The target is a bacterial DUF4268 domain-containing protein.

Target sequence: MIRFQVIERRGANLYQVLRGAMRSKELRTFYLAMHGRRVCHTNPSYSGWMRWSHADGVITCQVVSPRQPGTEWRLFSAFVGRLADRFADLIQCVNIQFNGPLPKGPLKRRPKRARRKR

Starting sequence of the 70-residue minibinder: MKKRKTYRHLKRYFPEDVTKKQVEQVIKDQIENAKENNANVELHLILDDKISLEDIKEEFKDVEGFKIID

Every structure and binding outcome described here is a computational prediction, not a measurement.

## Design 1: D17→T + N33→E

Changing the binder by D17→T + N33→E lowers predicted affinity, so the starting design remains the parent sequence, the best so far and the base for the next change. In a binder loop, D17 makes backbone hydrogen bonds with target R10 and Q92, whereas T17 bonds only to Q92. On the binder's first helix, E33 keeps the hydrogen bond to target N99 but no longer rests against Q97. Either change could be responsible.

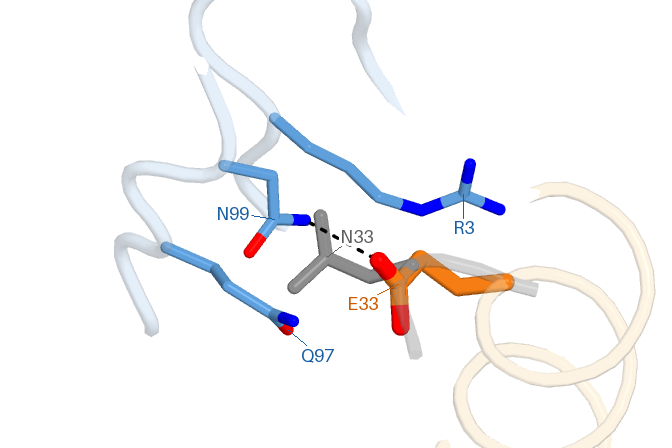
Binder N33→E beside target R3, Q97 and N99, with the old side chain gray, the new one orange and target residues blue. Each close-up shows one of several predicted models, with close polar atoms joined by dashes; some don't hold up in repeat predictions, and the text doesn't count them.

## Design 2: R12→H + D17→G

The pair R12→H + D17→G is computed to be favorable and enters the parent sequence. On the binder's first strand, R12 hydrogen-bonds to target Q97, while the shorter H12 lies against target N95. G17 only grazes target R10, but neighboring binder E16 takes over the backbone hydrogen bond to target Q92. Glycine's flexibility may let the loop settle, although the two contributions cannot be separated.

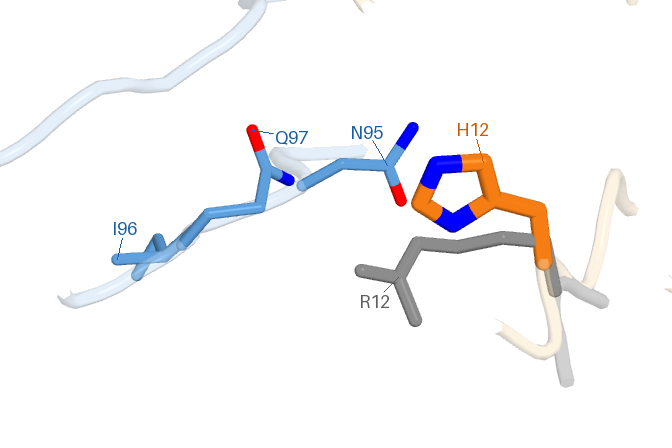
Binder R12→H with target N95, I96 and Q97.

## Design 3: V26→F

With V26→F, the design is expected to be a weaker binder. V26, on the binder's first helix, nestles against target Q5, I7 and V58. Phenylalanine keeps Q5 and reaches N95 but leaves both hydrophobic residues, suggesting that the ring is too large for the space valine fills.

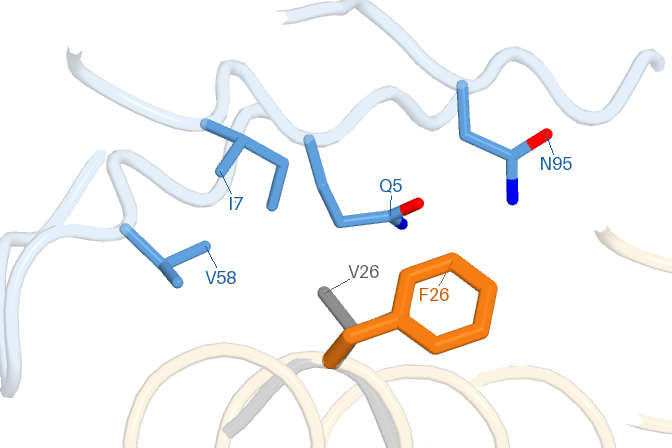
Binder V26→F with target Q5, I7, V58 and N95.

## Design 4: V18→E + N33→D

Predicted affinity is far lower after V18→E + N33→D. In the parent sequence, loop residue V18 touches target I7 and Q92, and N33 hydrogen-bonds to target R3 and N99. The variant cannot be placed reliably, so its contacts are unknown. A charge beside hydrophobic I7 is a plausible cost.

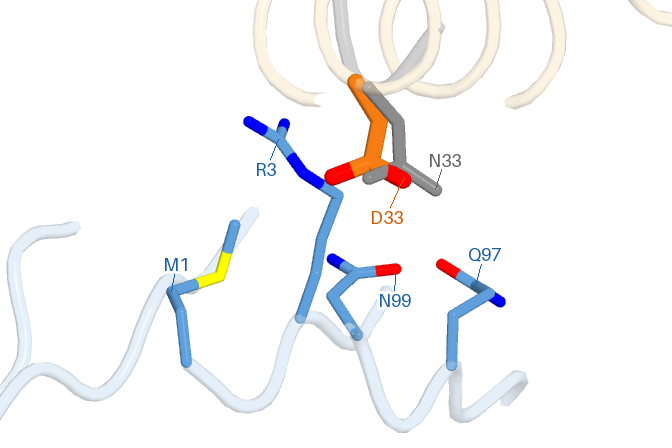
Binder N33→D, laid onto the parent's pose, with target M1, R3, Q97 and N99.

## Design 5: H12→R + D29→E

Together, H12→R + D29→E are computed to be unfavorable. The restored arginine only brushes target N95, where histidine sits closely. On the binder's first helix, D29 forms a salt bridge with target R3 and a hydrogen bond with Q5. The longer E29 keeps the bridge but loses that bond and the packing against R3. A looser fit at either position could explain the result.

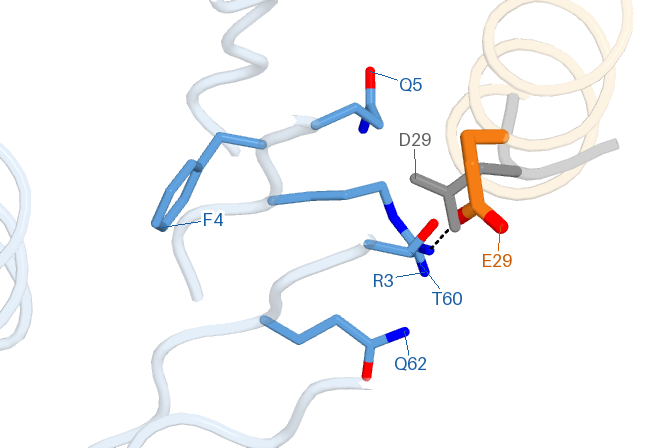
Binder D29→E with target R3, F4, Q5, T60 and Q62.

## Design 6: Q30→Y

The change Q30→Y gives lower predicted affinity. Binder Q30, on the first helix, both touches and hydrogen-bonds to target Q97. Tyrosine still touches Q97 but bonds to target N95 instead. This exchange does not clearly explain the decline.

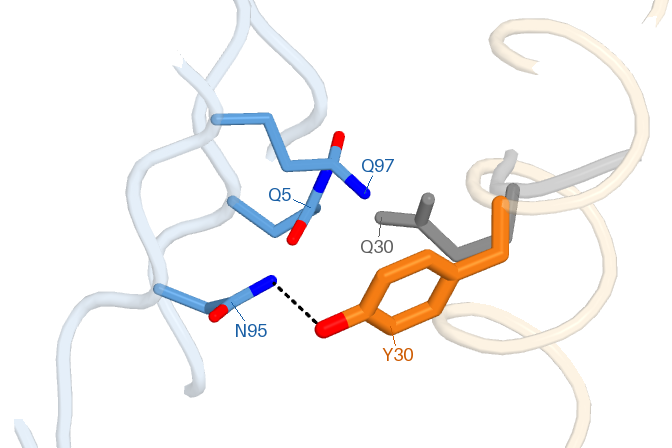
Binder Q30→Y with target Q5, N95 and Q97.

## Design 7: N33→D

On its own, N33→D is computed to be unfavorable. Aspartate turns the hydrogen bond with target R3 into a salt bridge and still bonds to target N99, but binder R8 loses its own bond to N99. A new charge pair thus guarantees no gain. The decline is smaller than in design 4, implying that V18→E adds to the loss there.

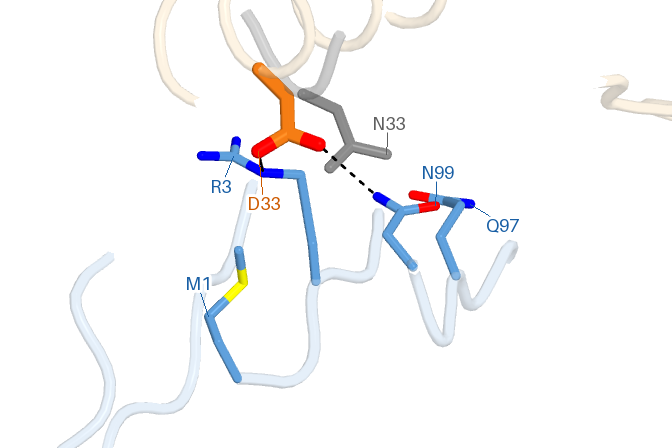
Binder N33→D with target M1, R3, Q97 and N99.

## Design 8: P15→Y + Q22→V

The design carrying P15→Y + Q22→V is expected to be a much weaker binder, and no dependable model of its complex emerges. In the parent sequence, loop residue P15 rests on target C93. Q22, on the binder's first helix, fits against target I7, G57 and V58 and hydrogen-bonds to the backbone of E8 and G57. A valine side chain cannot make those bonds, though the bulky tyrosine may also contribute.

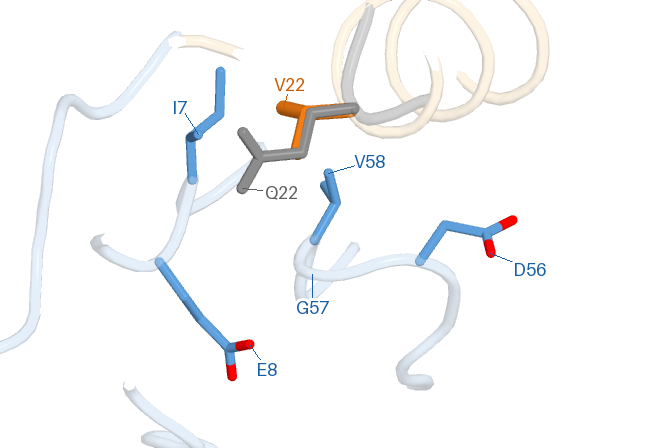
Binder Q22→V, laid onto the parent's pose, with target I7, E8, D56, G57 and V58.

## Design 9: Q25→R

Predicted affinity is higher with Q25→R, which joins the parent sequence. From the binder's first helix, Q25 lies against target A55 and V58. Arginine preserves both contacts and adds a salt bridge to D56 in a target loop. The gain probably reflects arginine's two parts, a hydrocarbon stem that suits the nonpolar surface and a positive tip that reaches the acid.

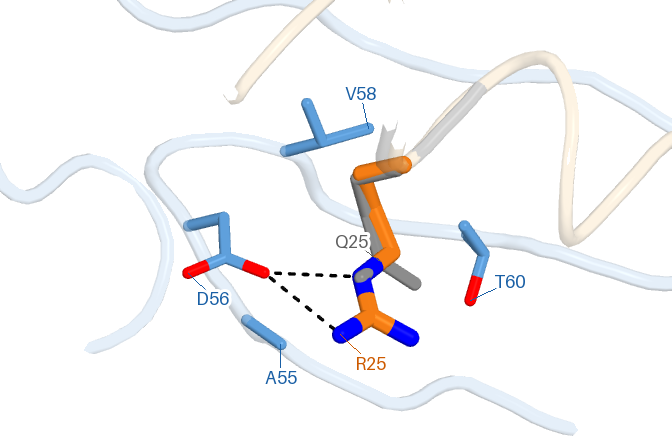
Binder Q25→R with target A55, D56, V58 and T60.

## Design 10: V26→R

One position along, V26→R is computed to be strongly unfavorable. The binding arrangement becomes too uncertain to assign contacts. Valine's place against target Q5, I7 and V58 probably cannot accommodate a long, charged side chain, in keeping with the size limit suggested by phenylalanine.

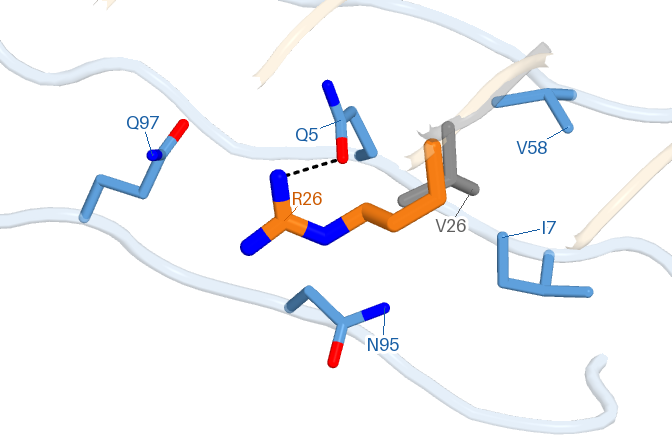
Binder V26→R with target Q5, I7, V58, N95 and Q97.

## Design 11: Q22→F + N37→S

Combining Q22→F + N37→S makes predicted affinity far lower, with no trustworthy placement of the binder. Phenylalanine cannot reproduce the hydrogen bonds from Q22 to the target backbone. Farther along the same helix, serine may be too short to touch target N99 as N37 does. Design 8 also points toward Q22, but neither design isolates it.

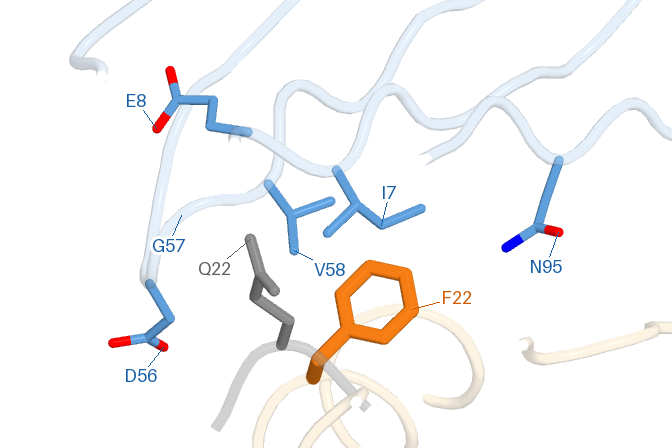
Binder Q22→F with target I7, E8, D56, G57, V58 and N95.

## Design 12: V26→D + Q30→E

After V26→D + Q30→E, the design is expected to be a far weaker binder. D26 leaves target I7 and V58 and scarcely reaches Q5, while E30 trades target Q97 for a salt bridge with R3. The binder shifts, and its D29 loses its bonds to target R3 and Q5. Putting an acid in valine's hydrophobic site is a likely cause, although the changes come together.

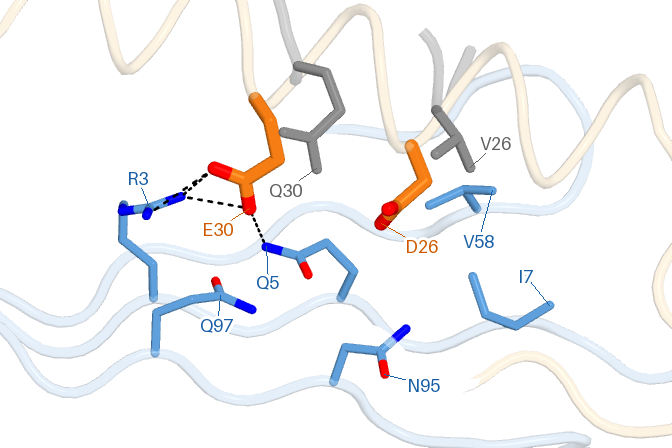
Binder V26→D + Q30→E with target R3, Q5, I7, V58, N95 and Q97.

## Design 13: D29→L

The single change D29→L is computed to be unfavorable. Leucine still touches target Q5 and T60 but offers neither the salt bridge to R3 nor the hydrogen bond to Q5. Binder V26 also loses contact with target Q5 and I7. Taken with design 5, this suggests that position 29 prefers a short, polar side chain.

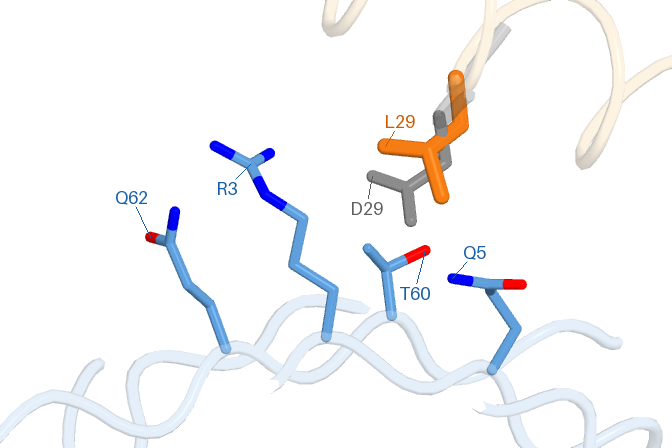
Binder D29→L with target R3, Q5, T60 and Q62.

## Design 14: P15→R

Predicted affinity is essentially unchanged by P15→R, and the parent sequence keeps proline. P15 touches target Q92 and C93, whereas arginine finds no lasting partner, and binder V18 picks up contact with Q92. Proline's contacts therefore appear dispensable.

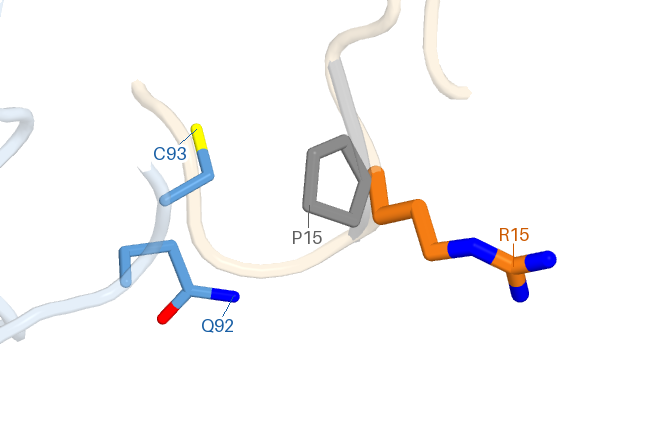
Binder P15→R with target Q92 and C93.

## Design 15: L10→D + P15→V

With L10→D + P15→V, predicted affinity is lower. V15 keeps contact with target C93 but not Q92. L10, on the binder's first strand, only skims target Q97, and D10 has no stable contact. Binder Q22, V26 and N37 also lose some packing. Since position 15 tolerates arginine, the cost may come from aspartate, which is generally poor at forming strands.

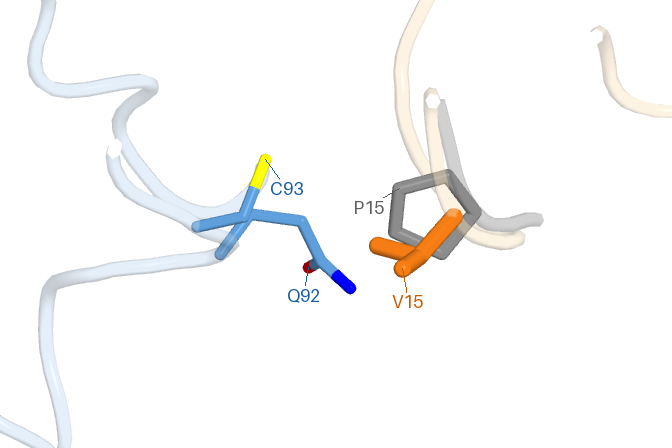
Binder P15→V with target Q92 and C93.

## Design 16: Q30→E + E58→K

The design with Q30→E + E58→K is expected to be a stronger binder and becomes the parent sequence. E30 gives up target Q97 for a salt bridge with R3. Binder K21 gains a salt bridge to target D56, and binder H12 a hydrogen bond to target N95, though some contacts with target I7 and N99 disappear.

Binder position 58, on the second helix, has no persistent target contact before or after. E30 is thus the likelier contributor, but an indirect effect of K58 remains possible. The result also points to V26→D as the main problem in design 12.

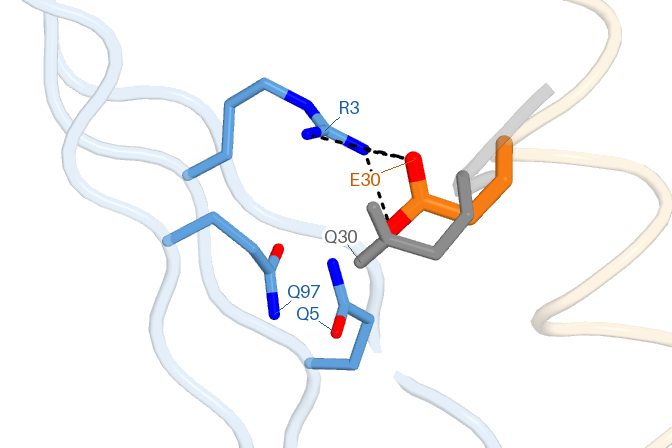
Binder Q30→E with target R3, Q5 and Q97.

## Design 17: K50→E

The charge reversal K50→E is computed to be about neutral and is not retained. Neither side chain makes a lasting target contact from this binder loop, which probably explains the indifference.

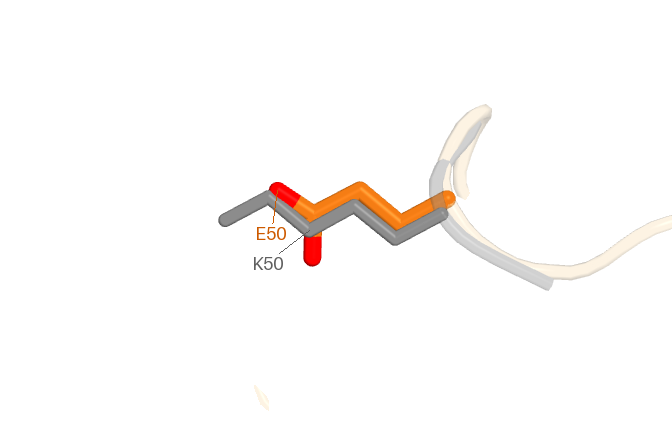
Binder K50→E, with no target residue near enough to draw.

## Design 18: H12→Y + Q22→T

Predicted affinity is much lower with H12→Y + Q22→T. Y12 bonds to target Q97 in place of N95. T22 still touches target I7, but loses G57 and V58 and bonds to the backbone of D56 instead of E8 and G57. Binder R8 also comes near the like-charged target R3. Threonine may be too short to replace glutamine, although tyrosine could share the blame.

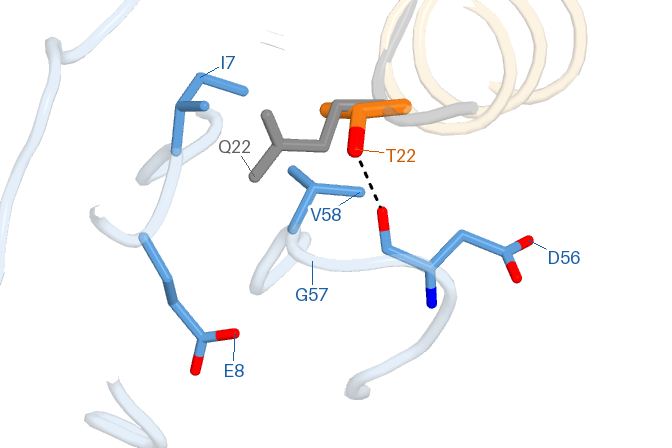
Binder Q22→T with target I7, E8, D56, G57 and V58.

## What the target asks of a binder

The best overall is design 16, which carries R12→H + D17→G + Q25→R + Q30→E + E58→K. Its predicted affinity is far higher than that of the starting design, and its interface is modelled with confidence.

Final sequence: MKKRKTYRHLKHYFPEGVTKKQVERVIKDEIENAKENNANVELHLILDDKISLEDIKKEFKDVEGFKIID

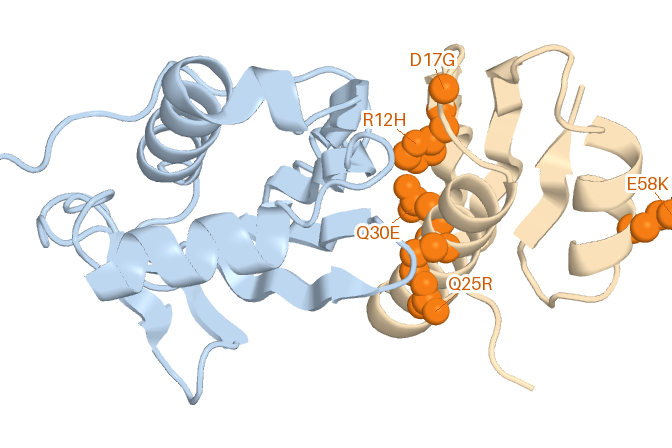
The final complex, with the target pale blue, the binder pale orange and side chains that differ from the start as orange spheres.

The predictions favor an interface carried mainly by the binder's first helix. At its center, they favor a small hydrophobic V26 against target Q5 and V58, and Q22 reaching the backbone of target E8 and G57, although Q22 is only ever changed alongside another residue. Complementary charges flank this center: binder K21 and R25 pair with target D56, while binder E30 pairs with target R3. Nearby, the binder does best with the short, polar D29 and a neutral N33.

Beside the helix, the favored binder places H12 and the Y13 backbone against target N95. Its G17-containing loop bonds to target Q92 through the E16 backbone and sets nonpolar V18 on target I7. Binder positions 15 and 50 show some freedom.

The predictions disfavor bulk or charge at binder position 26, leucine at 29, tyrosine at 30 and aspartate at 33. Paired changes also argue, less directly, against replacing Q22 or placing an acid at position 10 or 18.